The target is the bacterial UPF0311 protein IPL39_12700.

Target sequence: MYPRLFALCCVVAGLFPAPGRAAPPLSVAPLQTEFVYEAIVTIDQPVEVGATPHGQRRYIPITGGTFEGTKIRGTILPGGADWQTSRPDGVTEVDALYSMRADDGTVIIVRNGGVITAGGAYMRTAPRFEAPAGPHAWLNEAQFVGSVSGGPRPGTVIIRVFRVL

Starting minibinder sequence: SEEEEFDELYREYQELMERNARTRNSTIASKLSSLYELMLRLGFDEDDEEEMMEAARELMEEIEEEEERERR

Predicted structure:
Amino acid sequence: MYPRLFALCCVVAGLFPAPGRAAPPLSVAPLQTEFVYEAIVTIDQPVEVGATPHGQRRYIPITGGTFEGTKIRGTILPGGADWQTSRPDGVTEVDALYSMRADDGTVIIVRNGGVITAGGAYMRTAPRFEAPAGPHAWLNEAQFVGSVSGGPRPGTVIIRVFRVL
Amino acid sequence: SEEEEFDELYREYQELMERNARTRNSTIASKLSSLYELMLRLGFDEDDEEEMMEAARELMEEIEEEEERERR
């Protein structure tokens, strides 16, 4: 009569993390922004260039407009354009170069680069400014971000600009 | 009036674009691209304006149908 031997397997409890435990969330506070101005920019019909050595190109003439914020307001000057590149991955790159005139007569250069994705539903930019010495020089001293959307009328766009704090 | 119809179309278009700003649905993004290009040209081609407004309305309806499918 042979007794059945059950080998007792010692279960080694390793230091395995519990299933379903996520990594700690990002603990860095997000960057804050403050509103600077909103512009209503008038444009003209897009001008198609086509395939160039730098990709599929067009530009959109900037013909005027107005902008208003808590620290600055004025007009968008004609003669600029948004120079666009349509990428093969479906992203449109924007590169607008134009000027604006504050209500005190100061002329400020704007270079607004960014991306259009989600078929046009996502338009985000990082504008840079060149303001002369004077009351608007704070535009030279900060990083900015912005959004673009369709304006209140055909041939207009809304641009909102925010200072990164 | 025709001006009122256009203003309503533009308001609806802006709302549609805003709520889809983070879409990852390629069907929605493709139709949004067509709509965006159509709305960008609207008001410059007087001969085609009513036809373009109707095409824009149809695109918006197609996008809304796809949004509903995505919720299911």

Every structure and outcome here is computed, and none has been measured.

Q: What happens when the binder takes F6L in helix 1 and F44Q in a loop?

A: Predicted affinity holds about level, and the starting design remains the incumbent. L6 rests against the target's P154, as F6 does. The F44 ring lies across the target's I43, D44, Q45 and G155, whereas Q44 contacts only Q45, hydrogen-bonding to its backbone. That bond may offset the lost surface.

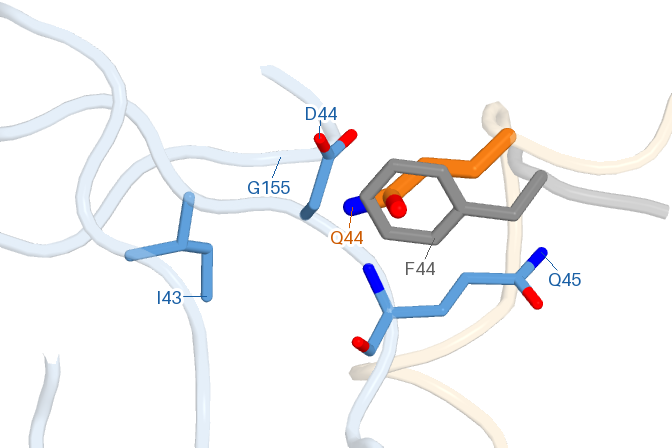
F44Q beside the target's I43, D44, Q45 and G155, with the old side chain gray, the new one orange and target residues blue. Only one of the repeated predictions is pictured each time, with dashes for its possible hydrogen bonds; some don't hold up in repeat predictions, and the text doesn't count them.

Q: How does E64R, in helix 3, fare?

A: It scores above the incumbent and is carried forward. Neither side chain makes steady contact with the target, so the effect is presumably indirect, perhaps through the charge of this acidic binder. Elsewhere, the binder's R41 settles against the target's P46, though also near the like-charged R58.

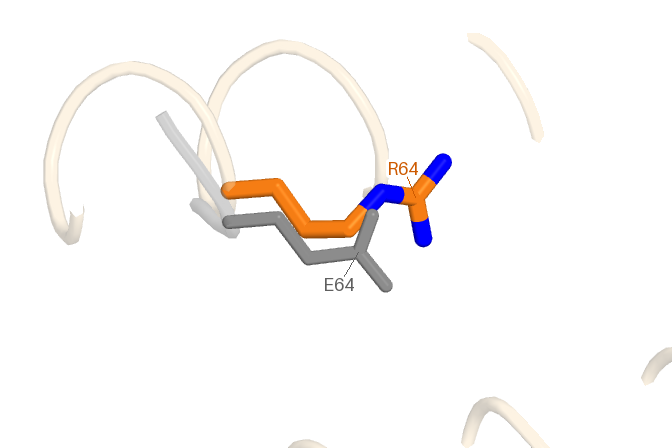
E64R, with no target residue close enough to be drawn.

Q: What does Y10E do in helix 1?

A: Predicted affinity falls, and the mutation is dropped. In the incumbent, Y10 grazes the target's G151 and R153, while E10 lies against G150. A carboxylate is costly to shield from water and probably suits this glycine-rich stretch less than a ring does.

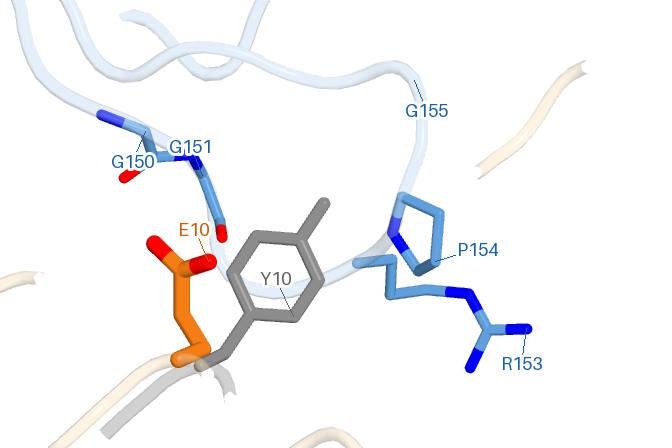
Y10E with the target's G150, G151, R153, P154 and G155.

Q: What about E37D in helix 2, together with F44E?

A: This variant scores far below the incumbent and is discarded. It cannot be placed reliably on the target, so its contacts are unknown. Shortening E37 might strain its salt bridge to the target's R58, and E44 might be repelled by the target's D44.

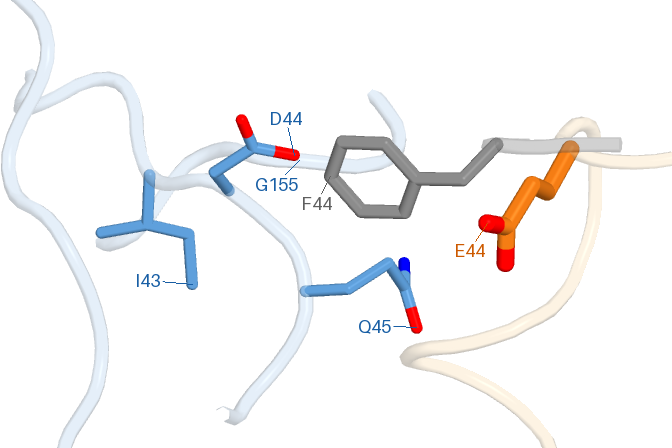
F44E with the target's I43, D44, Q45 and G155.

Q: And the two loop mutations A21W and F44R?

A: The pair is predicted to impair binding severely and is not kept. Again, no trustworthy arrangement emerges. A21 sits at the edge of the target's A118, A121 and Y122, where tryptophan may be too bulky. Alternatively, the target's D44, Q45 and G155 may take poorly to a charged group replacing the ring.

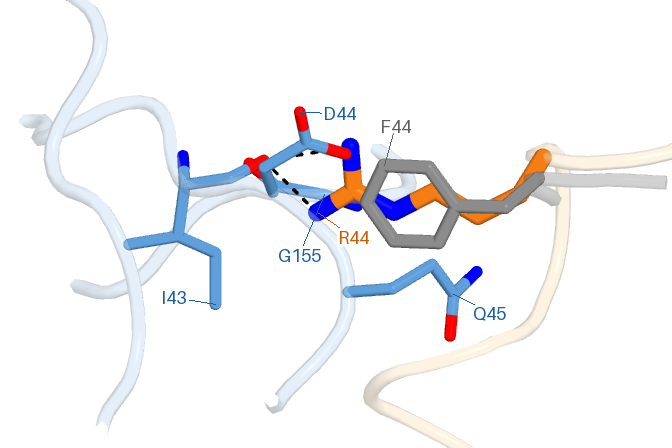
F44R with the target's I43, D44, Q45 and G155.

Q: How does Y10L combine with L40Q in helix 2?

A: Predicted affinity drops sharply, so the incumbent stays. L10 moves onto the target's P152. Q40 gives up leucine's nonpolar contact with the target's P46 for a hydrogen bond to R58, and the binder's R41 loses both P46 and its salt bridge to the target's E48. Disruption of that patch is a plausible cause, though Y10L may contribute.

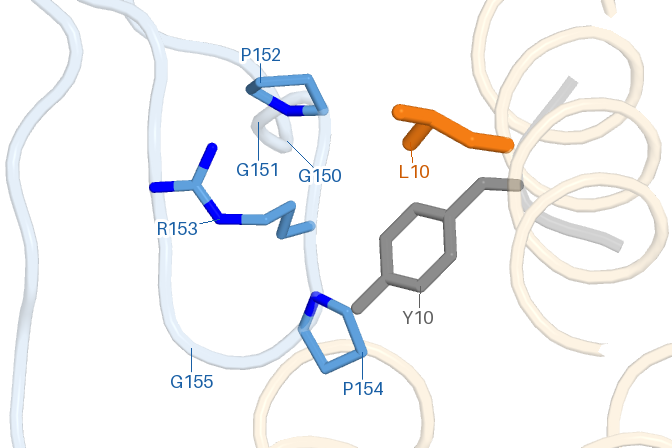
Y10L with the target's stretch from G150 to G155.

Q: What comes of R41Q in helix 2, with F44L?

A: The variant is expected to be a much weaker binder and is set aside. L44 touches the same target residues as the ring, and the binder's L40 gains the target's I43. Q41 hydrogen-bonds to the target's Q45 but gives up P46 and the E48 salt bridge. Those losses seem to outweigh any relief from removing a positive charge near R58.

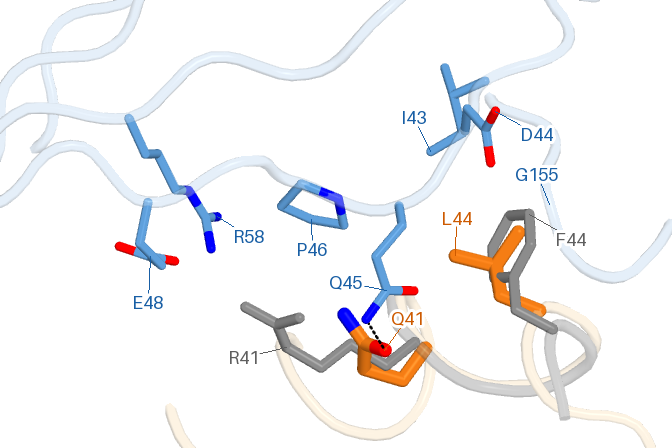
F44L and R41Q with the target's I43, D44, Q45, P46, E48, R58 and G155.

Q: What is the effect of N20D in helix 1?

A: It scores well below the incumbent and is rejected. N20 only brushes the target's A118 and A121, and D20 brushes A121. However, the binder's M17 loses the target's A121, and L32 loses G119. A negative charge beside this uncharged stretch may unsettle the neighbouring contacts.

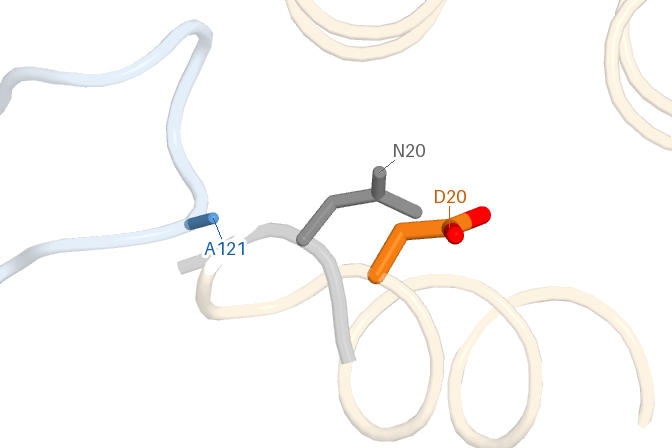
N20D with the target's A121.

Q: What follows from M17N in helix 1, plus F44Y?

A: Predicted affinity declines, and neither is kept. M17 covers the target's G120 and A121, but the shorter, polar N17 reaches only A121. Y44 retains the ring's contacts and adds a hydrogen bond to the target's I43 backbone, while the binder's R41 slips off P46. Either loss of packing could be responsible.

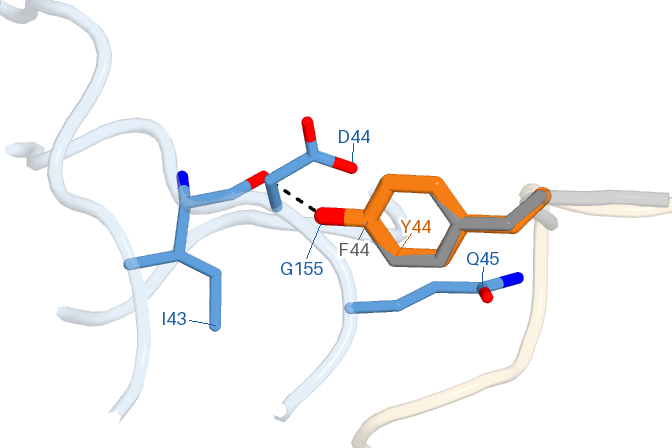
F44Y with the target's I43, D44, Q45 and G155.

Q: How do S33T in helix 2 and L42V in a loop perform?

A: Together they are predicted to impair binding greatly, leaving the incumbent in place. T33 keeps the backbone hydrogen bond to the target's G119 but loses serine's snug fit there. L42 skims the target's P154 and G155, V42 only P154, and the binder's R41 loses its bridge to E48. Both new residues branch near the backbone, which could distort helix 2 and its exit.

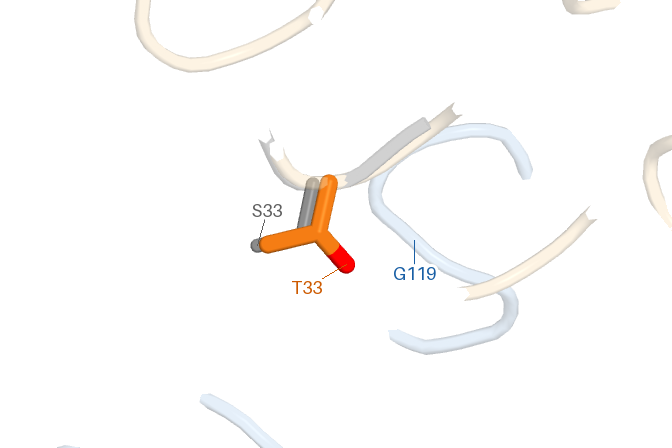
S33T with the target's G119.

Q: What does F6Y change?

A: The variant is expected to be a weaker binder and is not adopted. Y6 keeps the target's P154 and adds R153, so the contacts alone do not explain the decline. The hydroxyl may be unwelcome in a nonpolar spot.

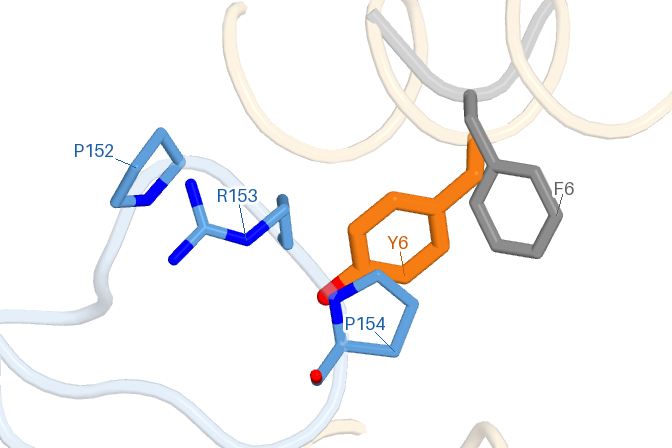
F6Y with the target's P152, R153 and P154.

Q: What about Q14N in helix 1, with S33Q?

A: Predicted affinity rises, and this becomes the incumbent. Q14 hydrogen-bonds to the target's G150 backbone, while the shorter N14 bonds to both G150 and G151 and nestles against G150. Q33 keeps the backbone bond to the target's G119, with looser packing. The amide's fit to exposed glycine backbone may explain the gain, but neither mutation is tested alone.

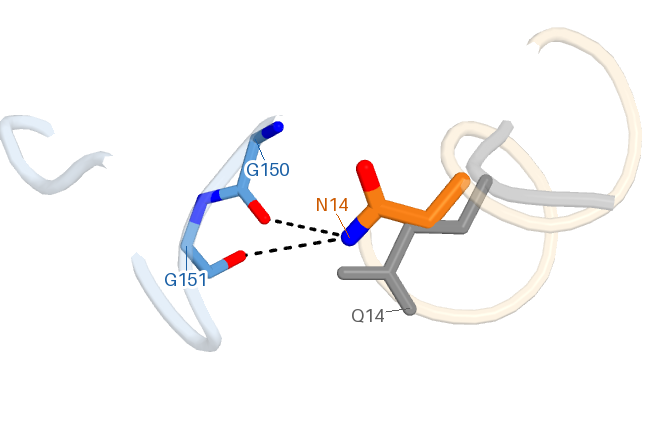
Q14N with the target's G150 and G151.

Q: What happens with N14Q and Q33R?

A: The variant scores about even with the incumbent, which stays. Q14 loses the backbone bonds and merely skims the target's S149 and G150. The binder's Y10 leaves the target's R153 and P154 to hydrogen-bond with G150, F6 gains R153, and L40 loses P46. R33 keeps the bond to the target's G119 and sits closely against it. Gains and losses appear to cancel.

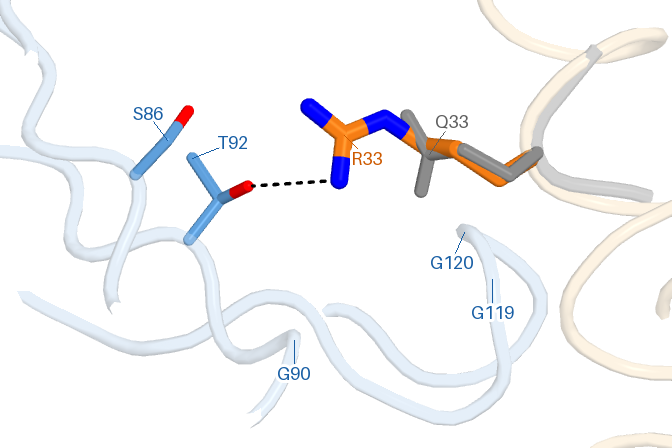
Q33R with the target's S86, G90, T92, G119 and G120.

Q: How does E37Q fare alongside R41W?

A: It scores below the incumbent, and both mutations are dropped. Q37 reduces the salt bridge with the target's R58 to a hydrogen bond, and W41 lies against Q45 and P46 but cannot pair with E48. The binder's Y36 gains a bond to R58, and F44 trades the target's G155 for I43 and P46. These additions apparently fail to replace the charge pairing.

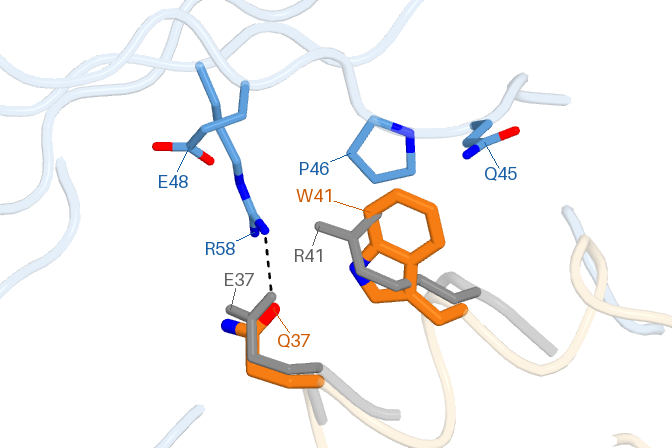
R41W and E37Q with the target's Q45, P46, E48 and R58.

Q: What do A21E and, in helix 2, A29I bring?

A: They are predicted to improve binding, and both are carried forward. Each alanine makes only glancing contact. E21 reaches a salt bridge with the target's R124, and I29 sets a larger nonpolar surface against the target's A118. Either or both could supply the gain.

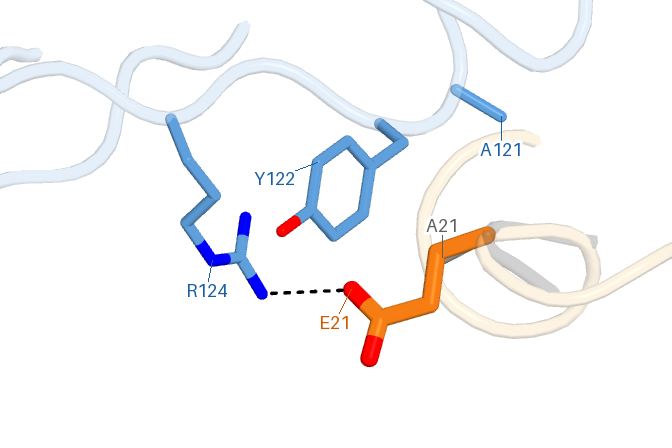
A21E with the target's A121, Y122 and R124.

Q: What results from N14Q with M17K?

A: Predicted affinity falls steeply, and the incumbent stands. Q14 again loses its backbone bonds, and K17 retains the target's A121 but not G120. The binder's Y10 slides from the target's P152, R153 and P154 toward G150 and G151, while F6 gains R153. Since N14Q is tolerated alongside Q33R, suspicion falls on the lysine's charge at a nonpolar site, though R33 may have compensated earlier.

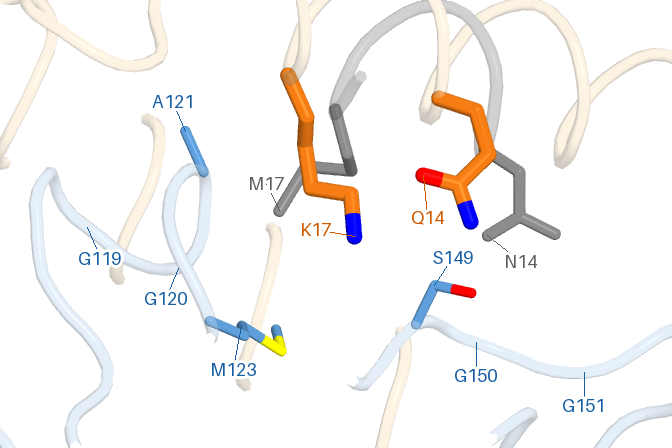
M17K and N14Q with the target's G119, G120, A121, M123, S149, G150 and G151.

Q: Which design comes out best overall?

A: The one carrying Q14N, A21E, A29I, S33Q and E64R. It scores far above the start, and its interface is modelled with confidence.

Final sequence: SEEEEFDELYREYNELMERNERTRNSTIISKLQSLYELMLRLGFDEDDEEEMMEAARELMEEIREEEERERR

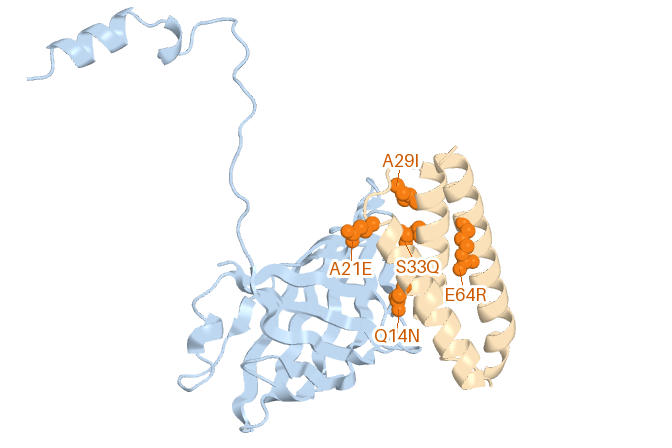
The final complex, with the target pale blue, the binder pale orange and side chains that differ from the start as orange spheres.

Q: What does this target want from a binder?

A: Along the target's G150 to P154, the predictions favor nonpolar or aromatic cover from the binder's F6 and Y10, with a short amide, N14, to bond to the backbone. Over the target's A118 to M123, they favor hydrophobic side chains from the binder's M17, I29, L32 and Y36. Position 33 bonds through its backbone and accommodates serine, glutamine or arginine.

Around the target's P46, the predictions favor the binder's L40 and an uncharged residue such as phenylalanine at 44. They also favor matched charges: the binder's E21, E37 and R41 opposite the target's R124, R58 and E48. Away from the interface, arginine is preferred to glutamate at binder position 64.

The single mutations to avoid are F6Y, Y10E and N20D. On the less certain evidence of paired mutations, the predictions also disfavor polar residues at binder positions 17 and 40, charge at 44, tryptophan at 21, threonine at 33 with valine at 42, and replacing E37 or R41.